Edits to a minibinder against a cupin domain-containing protein

The target is a cupin domain-containing protein from Halobacteria.

Target sequence: MTDGHATDEHTTDGRTPDECAVNERVTDGGATDAYTTLDVGSAPREPSASSGTMHVDLIEELGCTEMRPKVWHLSPGDAMSYHRQTEQEEFYYVLSGPARMKIEGELMDVPEGTALRIPPETSRQVLNDTAENGDGDGSEGEHGEEHVWLIIGAPPVPDDGRAAAE

Starting binder sequence: SEKKEIGLLYREIPPSQRFIAMNVLSERLGYGENMLDDNFSLEELAEIVEAGKKMSEEEFTAYAEKLAKKALARR

The predicted pose of the binder on its target:
């Protein structure tokens, strides 16, 4: 007779039993001294002042101080600049792909779920060069799809970008 | 904000023309989170949008090159 395992006892600090399962870390934007949460899927997307590409600025939304995370949504025809950094290492992850990237002059497909580390001096460009009206050769008869990236730079150095080496 | 307005206006450029503009502008004007806002007023960007809607891709490429050169000359 194990009375504590199946019963809904109030063993937590006043929370109801349906709240003892912490399977959802994302709330309506809760913040404490220990952490901040955000549902990125419902967060407002803003156009970048650098490329017009839509993004969620997690630096601001989460109050990051040591890294610069952003989620980028590229529609067909969107491109970021072709550039390098001088101090920031960048982590890239394809949240929805396949996506496209130019690295050191080479244009490549980047499958969904791919992670990349790009050191500061490497020239890079994220782009969506799919056709908007690919109906002529599209077996599916659909428009090009959005690419979604998580990109994190650290350390947080303002204006770290430089023209690509070539 | 004005930064948001710049980005929204840039998106009014038709997609294939936007790709051309970004390729040309990234090569000439480079980098930065505020590249569009730092180099173009809202009025200038509106002119780019109208050009992108009206020009062929070849004409728009030449237009974008001239625009980048003017922006660099102002630095």
């Amino acid at each position: 007779m194990t009375d504590g395992h199946a019963t809904d006892e109030h063993t937590t600090d006043g929370r109801t039993p349906d709240e003892c399962a912490v399977n959802e870390r994302v709330t309506d934007g809760g913040a404490t001294d220990a952490y901040t949460t955000l549902d990125v899927g419902s967060a407002p997307r803003e156009p970048s002042a650098s490329s017009g590409t839509m993004h969620v600025d997690l630096i601001e939304e989460l109050g990051c101080t040591e890294m610069r995370p952003k989620v980028w949504h590229l529609s067909p025809g969107d491109a970021m600049s072709y550039h390098r950094q001088t101090e920031q290492e960048e982590f890239y992850y394809v949240l929805s792909g396949p996506a496209r990237m130019k690295i050191e002059g080479e244009l490549m497909d980047v499958p969904e779920g791919t992670a990349l580390r790009i050191p500061p001096e490497t020239s890079r460009q994220v782009l969506n060069d799919t056709a908007e009206n690919g109906d002529g050769d599209g077996s599916e008869g659909e428009h090009g799809e959005e690419h979604v990236w998580l990109i994190i730079g650290a350390p947080p150095v303002p204006d770290d970008g430089r023209a690509a080496a070539e | 904000s004005e930064k948001k307005e710049i980005g929204l206006l840039y998106r009014e450029i038709p997609p294939s023309q936007r790709f051309i503009a970004m390729n040309v502008l990234s090569e000439r004007l480079g980098y930065g989170e505020n590249m569009l806002d730092d180099n173009f007023s809202l009025e200038e960007l509106a002119e780019i949008v109208e050009a992108g809607k009206k020009m062929s891709e070849e004409e728009f490429t030449a237009y974008a090159e001239k625009l980048a050169k003017k922006a660099l000359a102002r630095r």

All structures and binding effects here are computed, not measured, and may be mistaken.

Trial 1. The edit is glycine 7 to alanine, in the binder's first helix, where Gly7 only grazes target Pro47, Ser48 and Gly52. Predicted affinity rises sharply, and this design becomes the template. Ala7 rests against Pro47. Elsewhere, binder Gly32 gains a backbone hydrogen bond to target Ser50, and binder Glu33 bonds to the backbone of target Asp159, although this brings like charges close. The added methyl probably fills a small gap and steadies the helix.

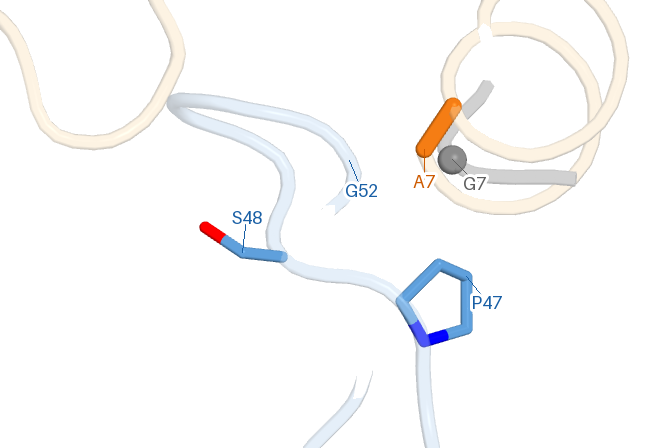
Glycine 7 to alanine near target Pro47, Ser48 and Gly52, with the old side chain gray, the new one orange and target residues blue. In every panel, a dashed line is a polar contact in that particular model; the text goes by what most predictions agree on, which may be fewer bonds.

Trial 2. Tyrosine 10 to leucine replaces a first-helix ring that lies against target Ser51. The predicted effect is strongly negative, so the template stays. The variant cannot be placed on the target with confidence. A broad, flat ring may cover this small polar residue in a way that leucine cannot.

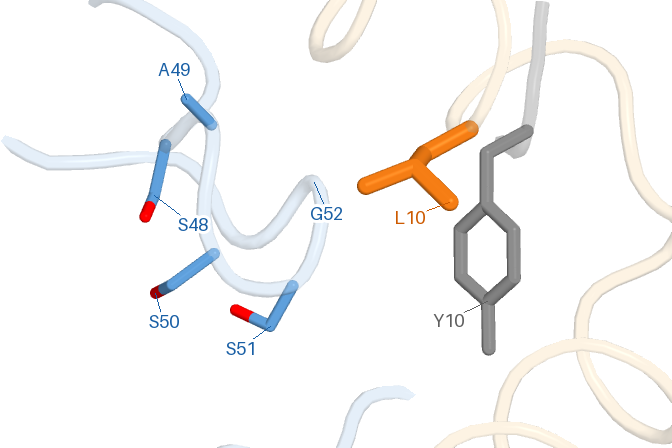
Tyrosine 10 to leucine beside target residues Ser48 through Gly52.

Trial 3. Tyrosine 31 to lysine alters a binder loop residue that contacts target Ser81, His83, Gly161 and Arg162. Predicted binding is greatly reduced, and the edit is dropped. Lys31 keeps these neighbors except Arg162, while binder Met35 loses its backbone hydrogen bond with target Ala49. A flexible, positively charged side chain is probably a poor match so near an arginine.

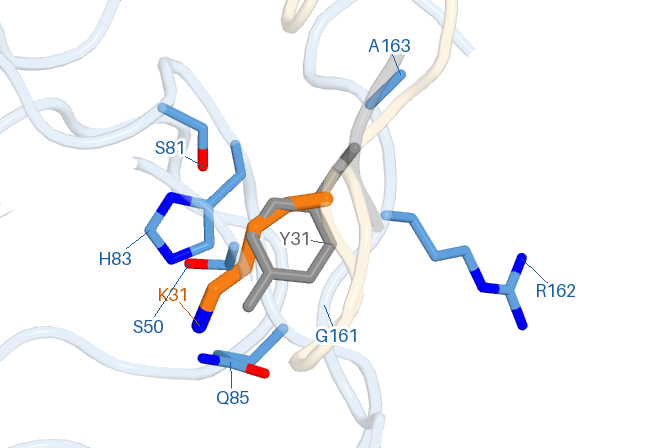
Tyrosine 31 to lysine among target Ser81, His83, Gly161 and Arg162.

Trial 4. Tyrosine 31 to leucine changes the same contact with target Ser81, His83, Gly161 and Arg162. Predicted affinity decreases, and Tyr31 stays. Leu31 reaches only Ser81, and binder Gly32 loses its bond to target Ser50. Being nonpolar is apparently not enough here, and leucine's shape may fit the patch poorly.

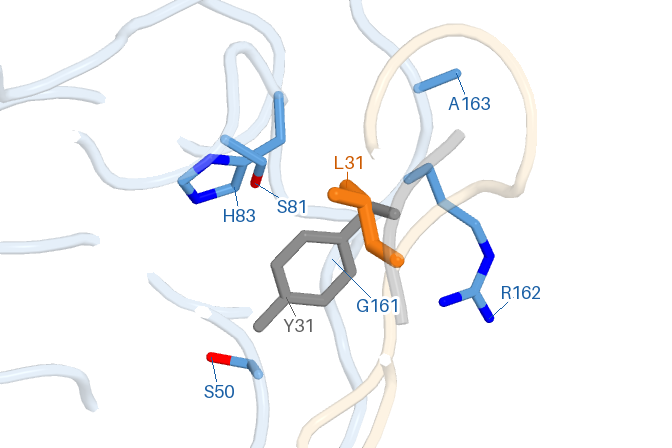
Tyrosine 31 to leucine, shown with target Ser81, His83, Gly161 and Arg162.

Trial 5. Proline 15 to valine falls at the start of the binder's second helix, where Pro15 touches target Glu132. The variant is far less likely to bind, by the model, and is set aside. Val15 leans on target Gly77 instead. Backbone hydrogen bonds disappear between binder Phe19 and Gly77, and between binder Gly32 and target Ser50. Proline's rigid ring may help set the position of this helix.

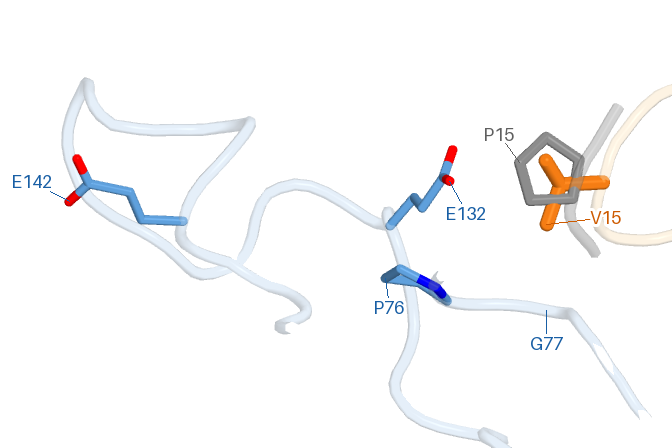
Proline 15 to valine near target Pro76, Gly77 and Glu132.

Trial 6. Methionine 22 to alanine shortens a second-helix side chain that sits against target Ser51 and Ala79. Predicted affinity falls steeply, leaving the template as it is. No reliable bound arrangement emerges. Methionine spans two separate target loops, and a methyl group is probably too short to do so.

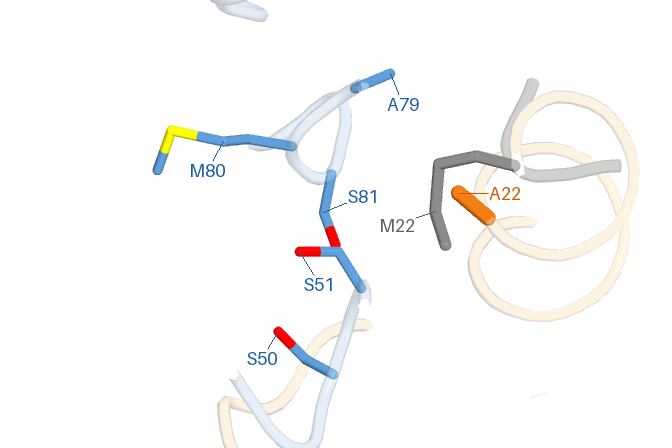
Methionine 22 to alanine beside target Ser51, Ala79, Met80 and Ser81.

Trial 7. The edit is arginine 11 to glutamine, in the first helix. Arg11 hydrogen-bonds to the backbone of target Gly52, lies against Gly52 and Met54, and forms a salt bridge with target Asp78. Predicted binding is much reduced, so Arg11 is kept. Gln11 retains the Gly52 contacts but loses Met54, and offers Asp78 only a neutral hydrogen bond. Contacts shift elsewhere too, including a new salt bridge from binder Glu33 to target Lys70 and the loss of binder Phe19's bond with target Gly77. Arginine's charge and reach both seem to matter.

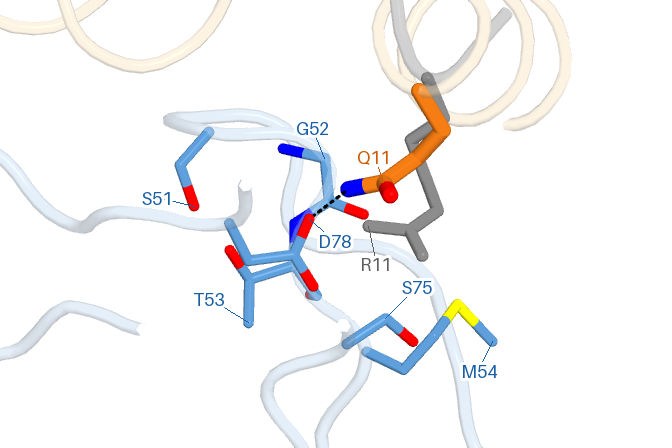
Arginine 11 to glutamine with target Gly52, Met54 and Asp78.

Trial 8. Methionine 22 to tyrosine puts a ring where Met22 meets target Ser51 and Ala79. The predicted effect is heavily negative, and the edit is not kept. The model is unsure where this variant sits. Since alanine also fares badly, the space probably suits a long, flexible side chain better than a small or a bulky one.

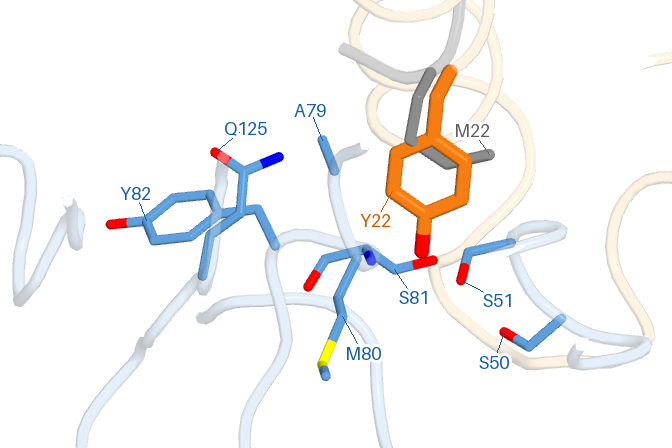
Methionine 22 to tyrosine, laid onto the template's pose, near target Ser51, Ala79, Ser81 and Gln125.

Trial 9. Lysine 3 to methionine changes a first-helix residue that has no consistent target contact in the template. Predicted affinity drops a long way, and Lys3 remains. Met3 does touch target Ala49, so the contacts do not explain the loss.

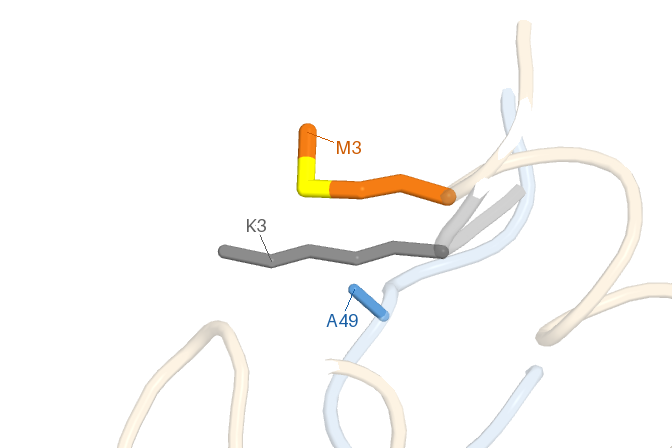
Lysine 3 to methionine beside target Ala49.

Trial 10. Tyrosine 10 to arginine exchanges the ring on target Ser51 for a long, charged side chain. By the model, this design is much less likely to bind, and the template stands. As with leucine, its position on the target is uncertain. Arginine's flat tip is apparently no substitute for the aromatic ring.

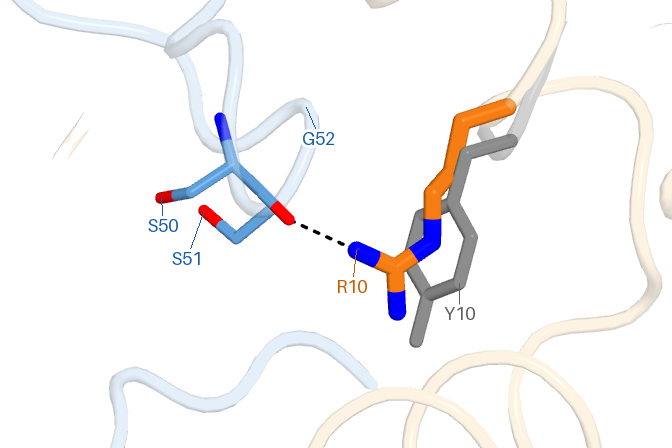
Tyrosine 10 to arginine near target Ser50, Ser51 and Gly52.

Trial 11. Asparagine 34 to lysine edits the binder loop just before the third helix, where Asn34 only brushes target Ala49. Predicted affinity decreases sharply, and the edit is discarded. No dependable complex is found, and so faint an original contact does not explain that. Asparagine often supports tight turns, so it may shape the loop for neighbors that bond to the target's backbone.

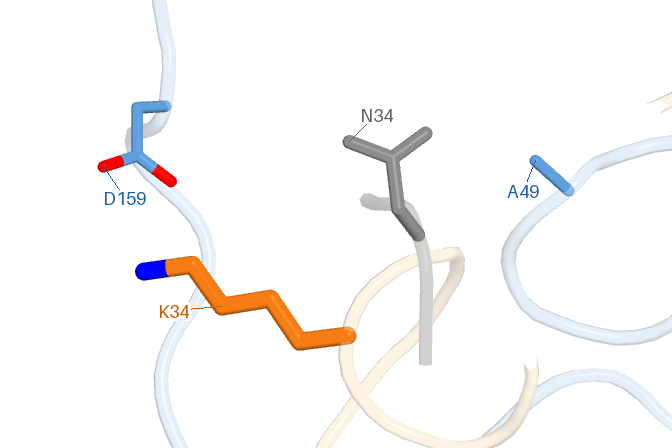
Asparagine 34 to lysine, laid onto the template's pose, with target Ala49 and Asp159.

Trial 12. Arginine 18 to histidine replaces a second-helix residue that forms a salt bridge with target Asp78. Predicted binding is severely reduced, so Arg18 stays. The model cannot settle on a placement. Histidine is shorter and mostly neutral, and probably cannot maintain the bridge. Together with trial 7, this suggests that Asp78 favors an arginine from each of the first two helices.

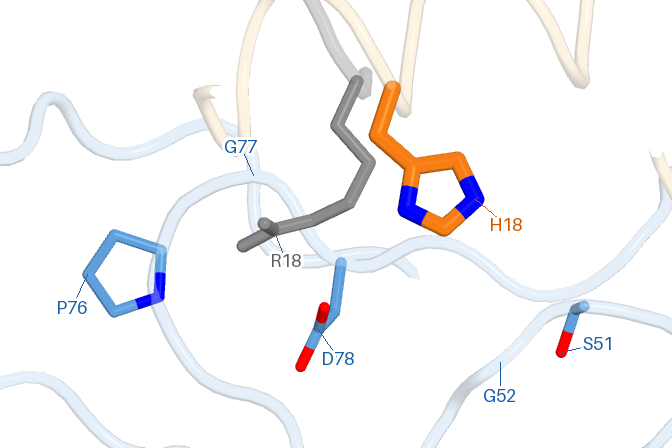
Arginine 18 to histidine, laid onto the template's pose, near target Pro76, Gly77 and Asp78.

Trial 13. Lysine 3 to glutamate reverses the charge at a position with no lasting target contact. Predicted binding is essentially unchanged, and the template keeps Lys3. Glu3 touches target Ala49, just as Met3 does, so that contact cannot account for their different outcomes. This exposed position may prefer a charged side chain of either sign to a greasy one.

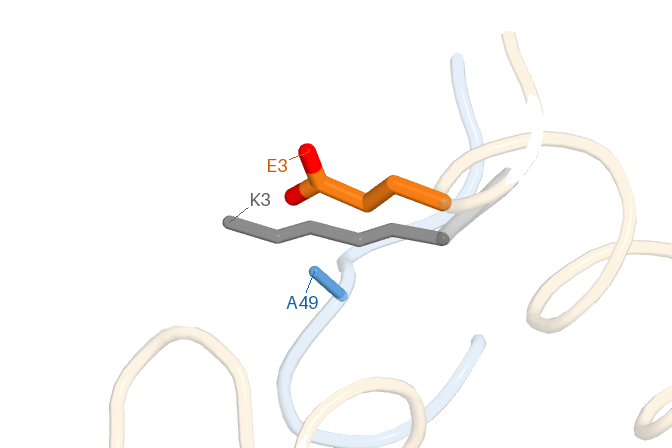
Lysine 3 to glutamate beside target Ala49.

Trial 14. Tyrosine 31 to valine alters the loop residue facing target Ser81, His83, Gly161 and Arg162. Predicted affinity increases, and the design with Ala7 and Val31 becomes the template. Val31 keeps all these contacts and adds target Ala163. Binder Met22 now reaches target Ser81, and the backbone of binder Glu33 bonds to target Asp159, while binder Phe19 leaves target Gly77 and binder Gly32 loses its bond to target Ser50. Compact valine, branched close to the backbone, may let the loop sit more snugly than tyrosine, leucine or lysine does.

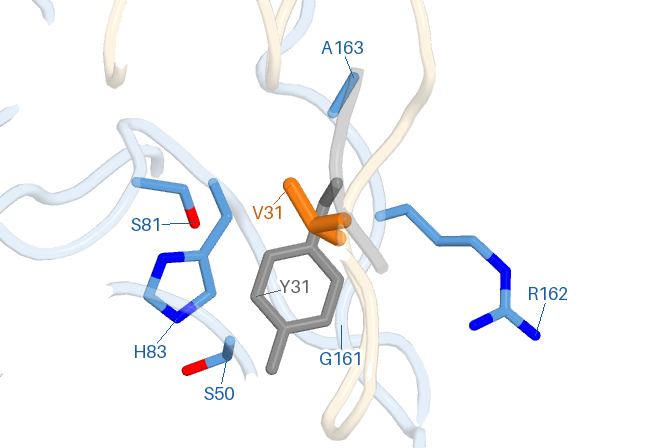
Tyrosine 31 to valine among target Ser81, His83, Gly161, Arg162 and Ala163.

Trial 15. Leucine 36 to phenylalanine enlarges a third-helix residue that lies along target Ala49, Ser50 and Ser51 and shares a backbone hydrogen bond with Ala49. The predicted effect is large and negative, so Leu36 is retained. Phe36 touches only Ser50, and the backbone bond is gone. Binder Met22 also leaves target Ala79, and binder Glu33 loses its bond to the backbone of target Asp159. The ring is probably too bulky to let the two backbones meet.

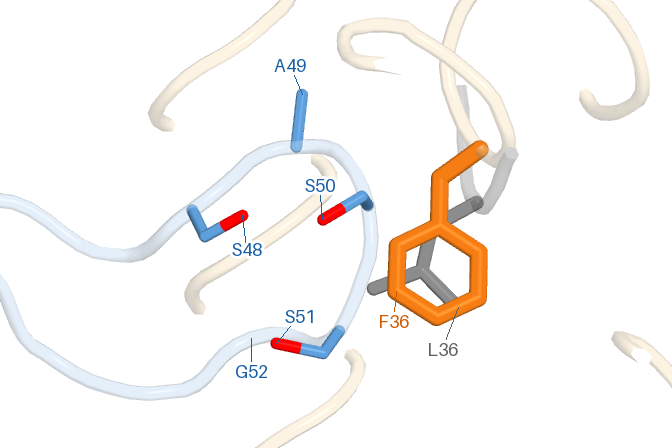
Leucine 36 to phenylalanine against target Ala49, Ser50 and Ser51.

Trial 16. Methionine 22 to asparagine puts a polar group where Met22 now contacts target Ser51, Ala79, Met80 and Ser81. Predicted affinity falls markedly, and the template holds. Asn22 hydrogen-bonds to the backbones of Ser51 and Ala79 but nestles only against Ser51. Binder Met35 picks up target Ser50, while binder Glu33 loses its bonds to target Asp159. The new hydrogen bonds apparently cannot make up for methionine's nonpolar reach.

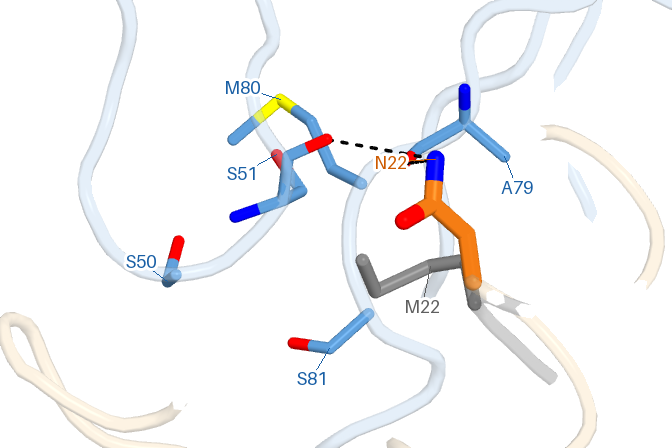
Methionine 22 to asparagine with target Ser51, Ala79, Met80 and Ser81.

Trial 17. Tyrosine 10 to methionine swaps the ring against target Ser51 for a flexible, nonpolar chain. The model rates this design far less likely to bind, and Tyr10 stays. Again, no trustworthy placement appears. Leucine, arginine and methionine all lack tyrosine's ring and hydroxyl, so either feature could be what matters.

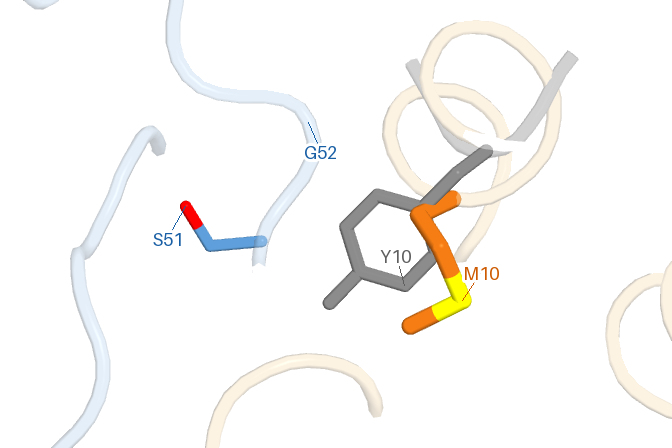
Tyrosine 10 to methionine near target Ser51 and Gly52.

Trial 18. Glutamate 44 to alanine lies in the binder's fourth helix, where Glu44 makes no regular contact with the target. Predicted affinity decreases greatly, and the edit is not carried forward. Ala44 makes no such contact either, yet the first helix shifts. Binder Lys4 loses its salt bridge with target Glu46, and both Lys4 and binder Leu8 leave target Pro47. Binder Ile6 and Tyr10 gain contact with target Ala49, and Tyr10 with Ser50. The effect is presumably indirect, perhaps through the binder's own fold.

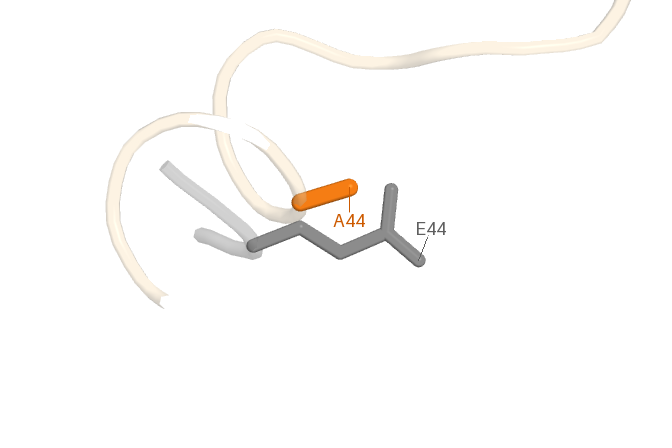
Glutamate 44 to alanine, with the old binder laid onto the new pose and no target residue close enough to be drawn.

The best design overall comes from trial 14 and carries glycine 7 to alanine and tyrosine 31 to valine. Its predicted affinity is far above that of the starting binder, and its interface is modelled with confidence.

Final binder sequence: SEKKEIALLYREIPPSQRFIAMNVLSERLGVGENMLDDNFSLEELAEIVEAGKKMSEEEFTAYAEKLAKKALARR

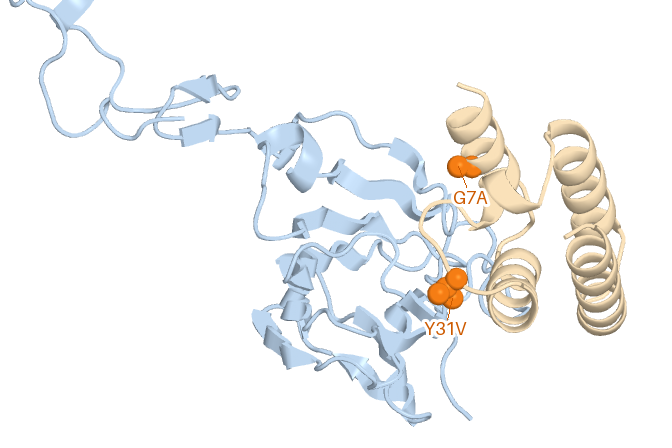
The whole final complex, with the target pale blue, the binder pale orange and the side chains that differ from the start as orange spheres.

The predictions favor a binder that fits closely around the target's Pro47 to Gly52 stretch. That means alanine rather than glycine at binder position 7, tyrosine at 10, and a leucine at 36 that leaves room for backbone bonding to target Ala49. Binder position 22 favors a long, flexible, nonpolar methionine reaching from target Ser51 to Ala79, Met80 and Ser81. Target Asp78 favors arginines at binder positions 11 and 18. At binder position 31, compact valine does best against target Ser81, His83 and Gly161 to Ala163. The modelled interface also pairs binder Lys4 with target Glu46, Phe19 with target Leu127, Asn23 with target Gln125 and Glu33 with target Arg68, though no trial edits these.

The predictions argue against weakening the charge pairs at target Asp78, replacing the ring at binder position 10, adding bulk at 22 or 36, shortening 22, or placing lysine or leucine at 31. They also favor keeping binder Pro15, Asn34 and Glu44, and a charged residue at position 3, even though these touch the target little or not at all.